The target was a SnoaL-like domain-containing protein: MDSTTTQETLHTIQNYLGALGQRDLEKLLTYFPENVDWLVPGNEEVAPWLGKKSTKKEVKAFFELLWANTEPLGAKIDHILAEDNHAVVTGEFSSRMTKTGKTYESLFSIHFTIENGLIIRYRLLEDSYGLVKALS

The starting antibody Fv was: VH: QVQLVQSGAEVKKPGASVKVSCKASGYTFTDSYINWVRQAPGQGLEWMGDIFVWYNFPQYDKKFQGRVTMTRDTSISTAYMELSRLRSDDTAVYYCARVLREKSYFGSFDVWGQGTTVTVSS VL: DIQMTQSPSFLSASVGDRVTITCRASQGIRNRLAWYQQKPEKAPKRLIYAASNLHSGVPSRFSGSGSGTEFTLTISSLQPEDFATYYCQQNRKFPLTFGQGTKLEIK

All structures and effects on binding described here were predicted by computation, not measured.

## Round 1: H:F52Y/H:F57W

Two CDR-H2 rings were enlarged together (H: and L: mark the antibody's chains, each numbered sequentially; target residues have no prefix). H:Phe52 had rested on Ile77, and H:Phe57 on Leu17, Gly21, Ala75 and Ile77. The variant ranked far worse than the starting design, which remained the template. It could not be placed reliably on the target. Larger, more polar rings may have fitted this nonpolar patch poorly, but neither mutation was tested alone.

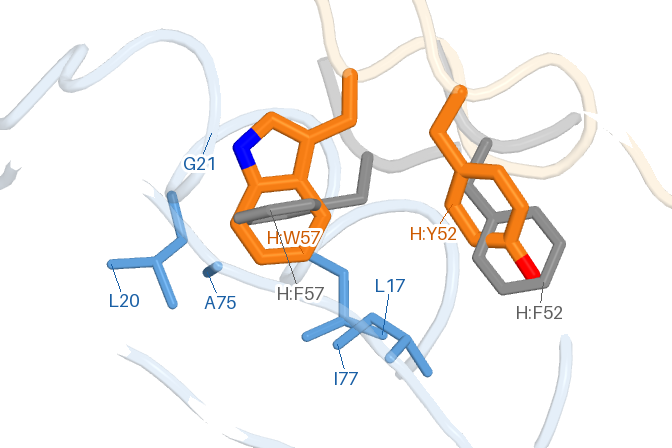
H:F52Y/H:F57W beside Leu17, Gly21, Ala75 and Ile77, with old side chains gray, new ones orange and target residues blue. These views use one predicted model apiece and draw its polar contacts as dashes; the description keeps to bonds found in a majority of the models.

## Round 2: H:W54Y/H:P58T

In the same loop, H:Trp54 had touched Leu10 and hydrogen-bonded to Gln14 through its backbone, while H:Pro58 lay against Gly18 and Gly21. Predicted binding was far weaker with both replaced. No dependable binding mode emerged. Losing proline's rigidity or tryptophan's broad surface could each have been responsible.

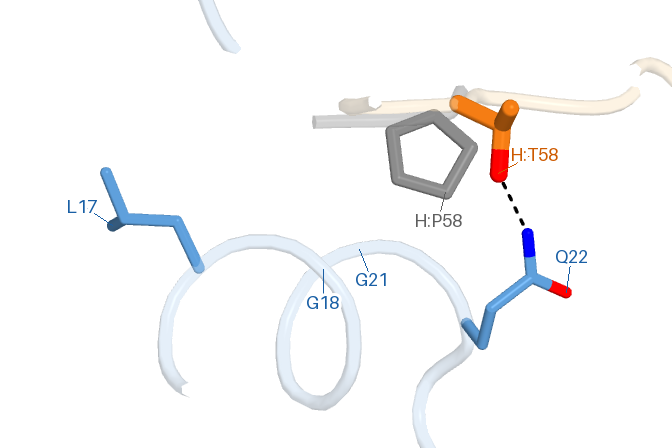
H:P58T near Leu17, Gly18, Gly21 and Gln22.

## Round 3: L:F94L

Leucine replaced L:Phe94, which had contacted Gly74 from CDR-L3. The ranking was essentially unchanged, and the template was kept. Leucine covered the same glycine, and H:Tyr105 gained contact with Lys76. An aromatic ring seemed unnecessary at this position.

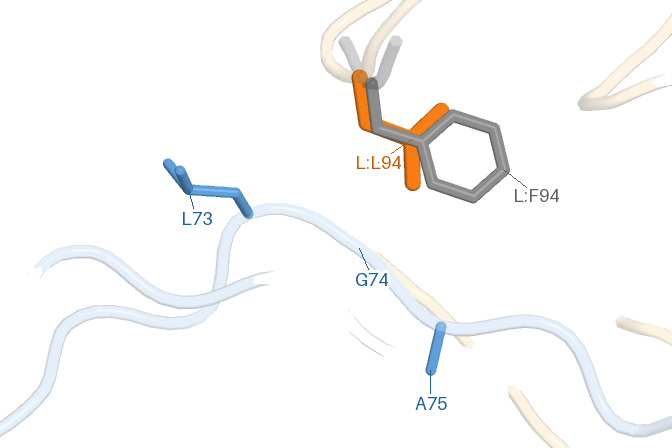
L:F94L alongside Leu73, Gly74 and Ala75.

## Round 4: H:Q59L

H:Gln59 of CDR-H2 had leaned on Ala75, in a target strand, and hydrogen-bonded to its backbone. Leucine was predicted to impair binding severely. The resulting complex was too uncertain to read contacts from. Leucine is similar in size but has no amide, so the missing hydrogen bond was a plausible cause.

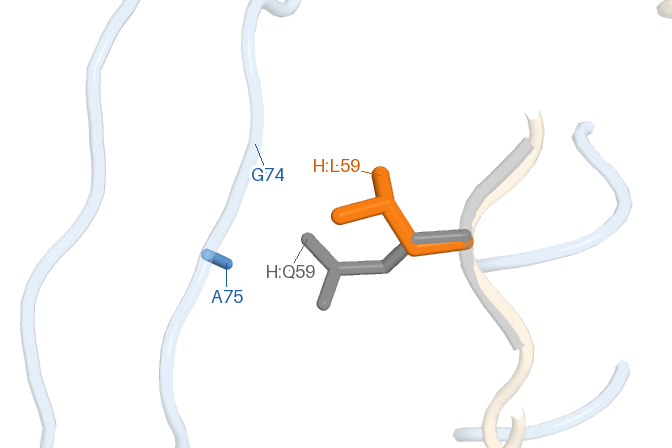
H:Q59L near Gly74 and Ala75, with the variant overlaid on the template's pose.

## Round 5: H:Y55F

This mutation removed the hydroxyl of H:Tyr55, a CDR-H2 residue that lay along Ile77, Asp78, His79 and Ile80 and hydrogen-bonded to the backbones of Asp78 and Ile80. The design ranked much worse. No trustworthy pose was found, suggesting that the hydroxyl helped anchor this template to the strand.

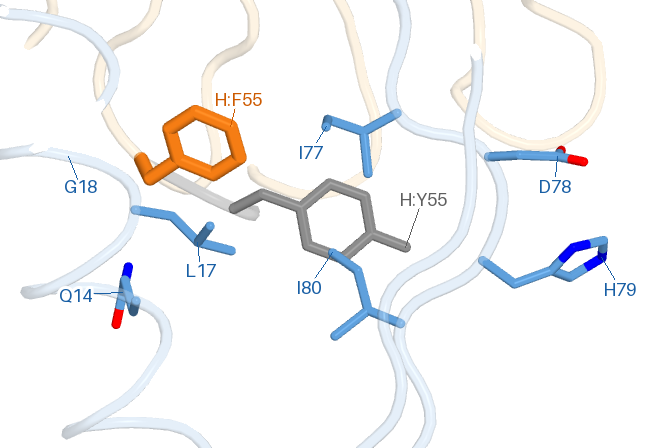
H:Y55F with Gln14, Leu17 and the stretch from Ile77 to Ile80.

## Round 6: H:W54E/L:F94L

Glutamate replaced H:Trp54, the neighbor of Leu10 and Gln14, and leucine again replaced L:Phe94 over Gly74. The pair was predicted to improve binding, and the variant became the template. H:Glu54 kept the backbone bond to Gln14 but not the Leu10 contact. L:Leu94 stayed on Gly74 and added a backbone-to-backbone hydrogen bond with Leu73, while H:Tyr55 let go of Asp78. Since L:F94L alone had been neutral, the gain probably came from H:W54E or from the combination.

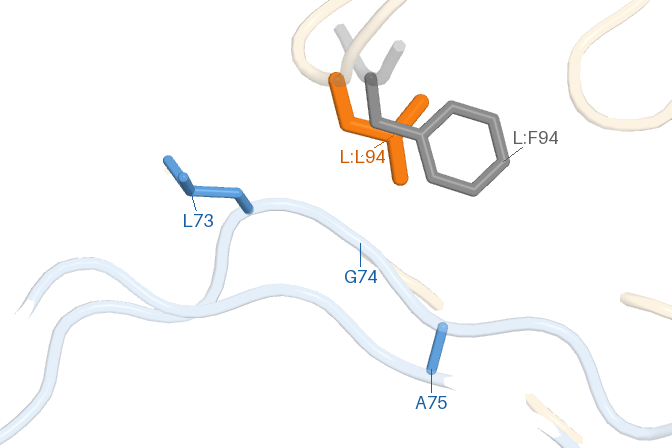
L:F94L, one of the paired mutations, against Leu73, Gly74 and Ala75.

## Round 7: H:P58Q

H:Pro58, seated on the target helix at Gly18 and Gly21, became glutamine. Predicted binding weakened sharply. The antibody's position was left unresolved. Glycines leave a flat helix face that a compact ring can approach closely, and proline also stiffens the loop. Either role would fit both this result and the threonine variant of round 2.

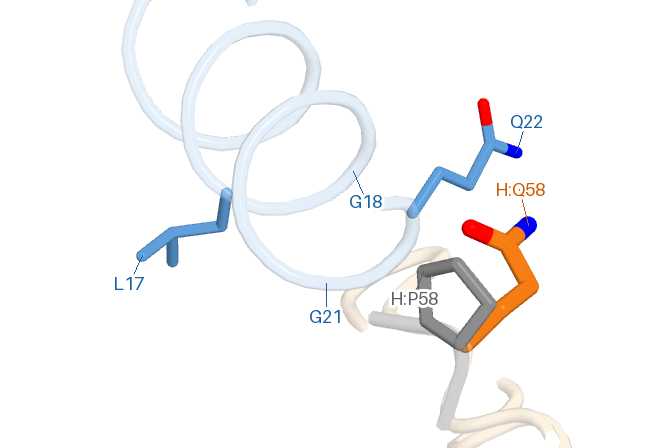
H:P58Q facing Leu17, Gly18, Gly21 and Gln22.

## Round 8: H:F52D

A small acidic side chain replaced the H:Phe52 ring that rested on Ile77. This variant ranked far better and was carried forward. H:Asp52 only grazed Ile77, but H:Phe57 now reached Leu20, and H:Arg101 moved its hydrogen bond from the backbone of Asp78 to that of Ile77. Removing bulk may have let these neighbors settle, consistent with the poor showing of the tyrosine-containing variant in round 1.

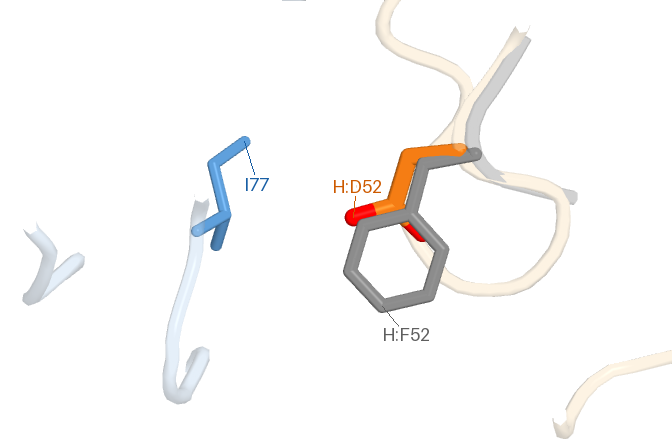
H:F52D next to Ile77.

## Round 9: L:K93L

L:Lys93 in CDR-L3 had made only glancing contact with Leu73 and Thr103. Leucine was predicted to boost binding, so it joined the template. It nestled against Leu73, whose hydrophobic side chain probably suited a nonpolar partner better than a charged one.

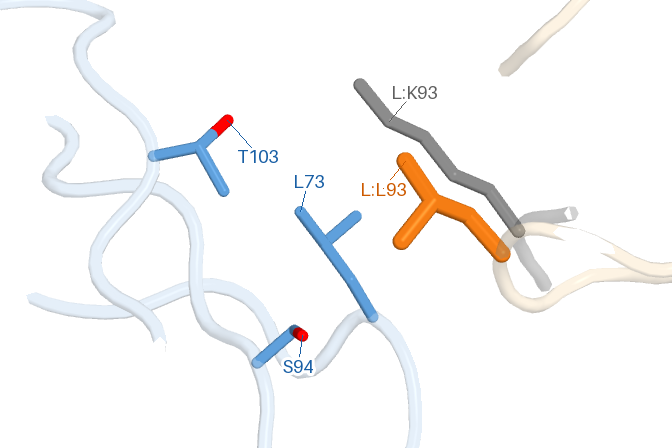
L:K93L among Leu73, Ser94 and Thr103.

## Round 10: L:L94Q

Glutamine replaced L:Leu94, which touched Leu73 and Gly74 and shared a backbone hydrogen bond with Leu73. Predicted binding hardly moved, and leucine stayed. All those contacts survived, suggesting that the main chain mattered more here than the side chain.

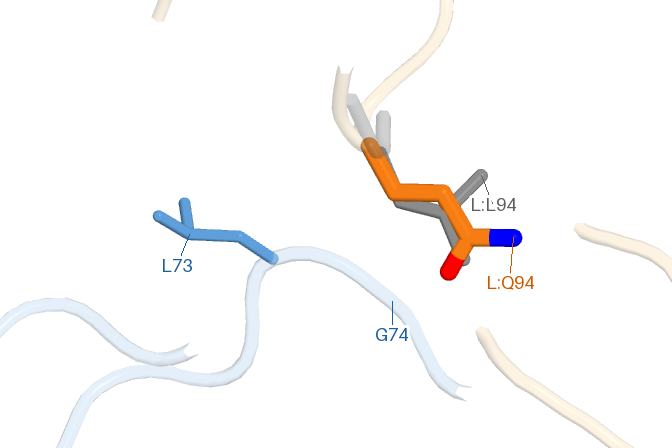
L:L94Q beside Leu73 and Gly74.

## Round 11: H:Y33E

H:Tyr33 in CDR-H1 had only brushed Lys76 and Ile77. With glutamate there, the design ranked level with the template and was not adopted. H:Glu33 formed a salt bridge with Lys76, but H:Phe57 lost Leu20 and H:Arg101 lost its bond to Ile77. These changes may have canceled out.

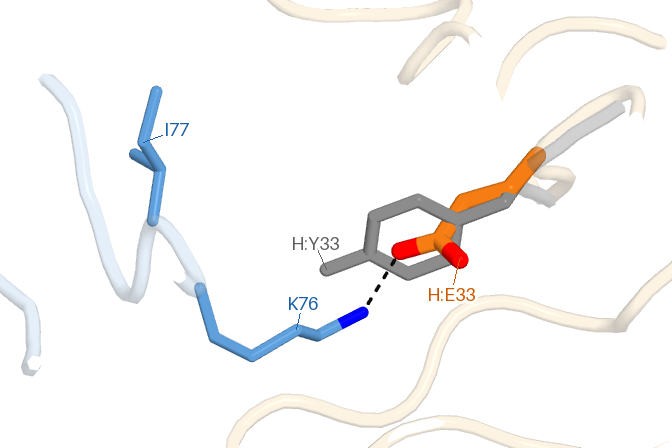
H:Y33E near Lys76 and Ile77.

## Round 12: H:Y33E/L:R30Y

The same mutation was paired with tyrosine in place of L:Arg30, a CDR-L1 residue that scarcely reached Glu105. No clear change in binding was predicted, and the template stood. The Lys76 salt bridge formed again, and L:Tyr30 found no lasting partner. The H:Glu102 backbone bonded to Lys76 and H:Lys103 made a salt bridge with Asp78, while H:Phe57 lost Leu20. The new charge pairs perhaps did little more than repay the cost of shedding water.

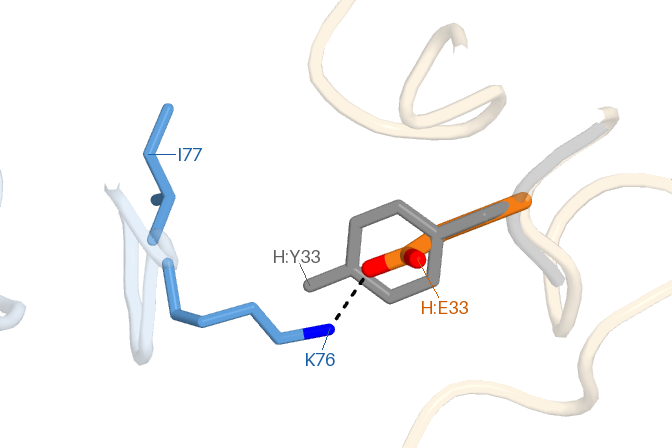
H:Y33E in the double mutant, with Lys76 and Ile77.

## Round 13: H:F106D

Aspartate replaced H:Phe106, a CDR-H3 residue without a consistent target contact. The variant ranked about the same and was set aside. Aspartate did not engage the target either, which likely explained the tolerance for such different chemistry.

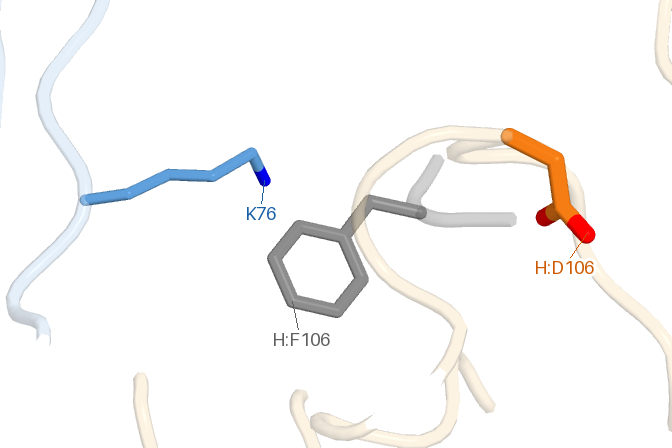
H:F106D shown with Lys76.

## Round 14: H:E102K/H:F106Y

A charge was reversed at H:Glu102 and a hydroxyl added to H:Phe106, neither of which had touched the target persistently. Predicted binding stayed much as it was, as did the template. H:Lys102 remained unengaged and H:Tyr106 merely skimmed Lys76 and Glu92, so both side chains appeared peripheral.

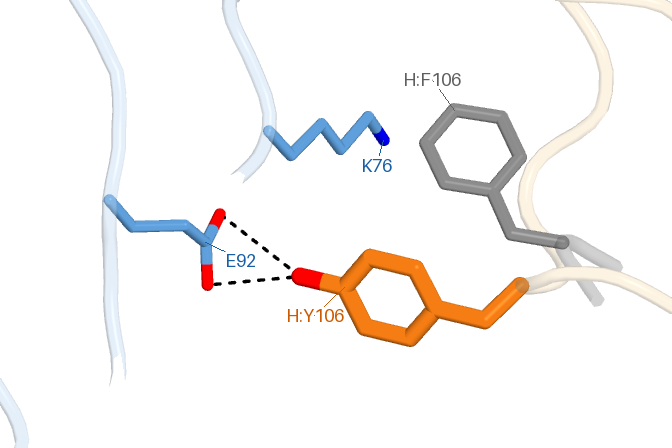
H:F106Y with Lys76 and Glu92.

## Round 15: H:Q59W

Tryptophan replaced H:Gln59, which lay on Gly74 and Ala75 and hydrogen-bonded to the Ala75 backbone. The mutation was predicted to diminish binding greatly. The indole lay over Pro72, Leu73 and Gly74 without that bond, and both H:Glu54 and H:Asn56 lost hold of Gln14. As with leucine, the missing amide probably mattered, and the added bulk may have displaced the loop.

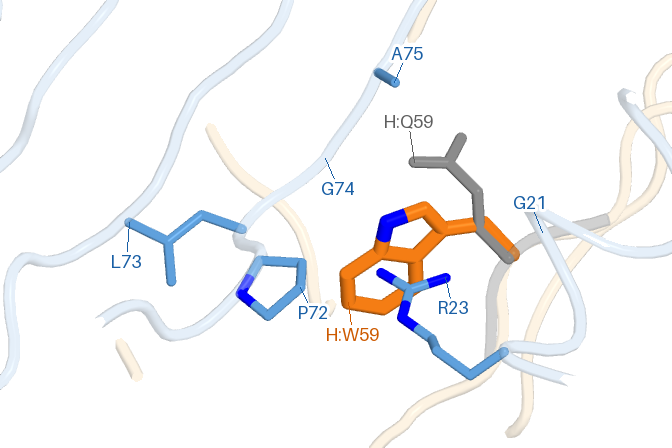
H:Q59W with Gly21, Arg23 and the stretch from Pro72 to Ala75.

## What the predictions favored

The best design carried H:F52D/H:W54E/L:K93L/L:F94L and ranked far better than the start, with a confidently modeled interface: VH: QVQLVQSGAEVKKPGASVKVSCKASGYTFTDSYINWVRQAPGQGLEWMGDIDVEYNFPQYDKKFQGRVTMTRDTSISTAYMELSRLRSDDTAVYYCARVLREKSYFGSFDVWGQGTTVTVSS VL: DIQMTQSPSFLSASVGDRVTITCRASQGIRNRLAWYQQKPEKAPKRLIYAASNLHSGVPSRFSGSGSGTEFTLTISSLQPEDFATYYCQQNRLLPLTFGQGTKLEIK

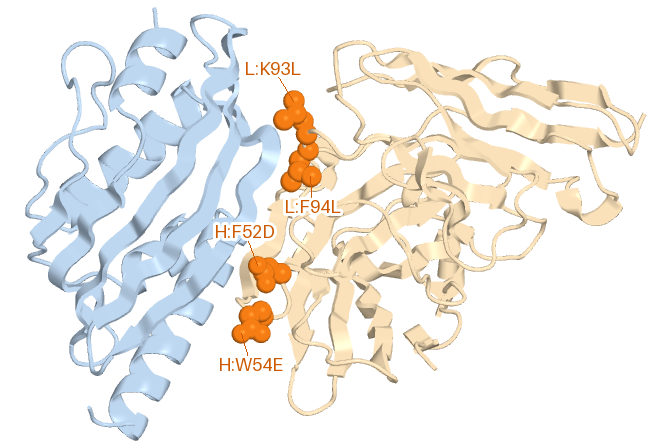
The whole final complex, with the target pale blue, the binder pale orange and side chains that differ from the start as orange spheres.

CDR-H2 carried the modeled interface, spanning the target's helix and strand. The predictions favored proline at H:58 against the helix glycines, glutamine at H:59 for the Ala75 backbone, and tyrosine at H:55, although its hydrogen bonds were absent from the final model. H:Phe57 covered the nonpolar patch between Leu17 and Ile77 but was never varied alone. H:Asn56, the framework contacts with Gln22, and the salt bridges to Glu71 and Glu105 went untested.

Around this core, the predictions preferred a small aspartate at H:52, a hydrophobic leucine at L:93, and glutamate at H:54 when paired with L:Leu94. Position L:94 bonded through its backbone and tolerated different side chains. Extra salt bridges to Lys76 or Asp78 and mutations at H:102 and H:106 offered no predicted gain. The mutations to avoid were those that removed the H:Tyr55 hydroxyl, replaced H:Pro58 or H:Gln59, or enlarged the rings at H:52 and H:57 together.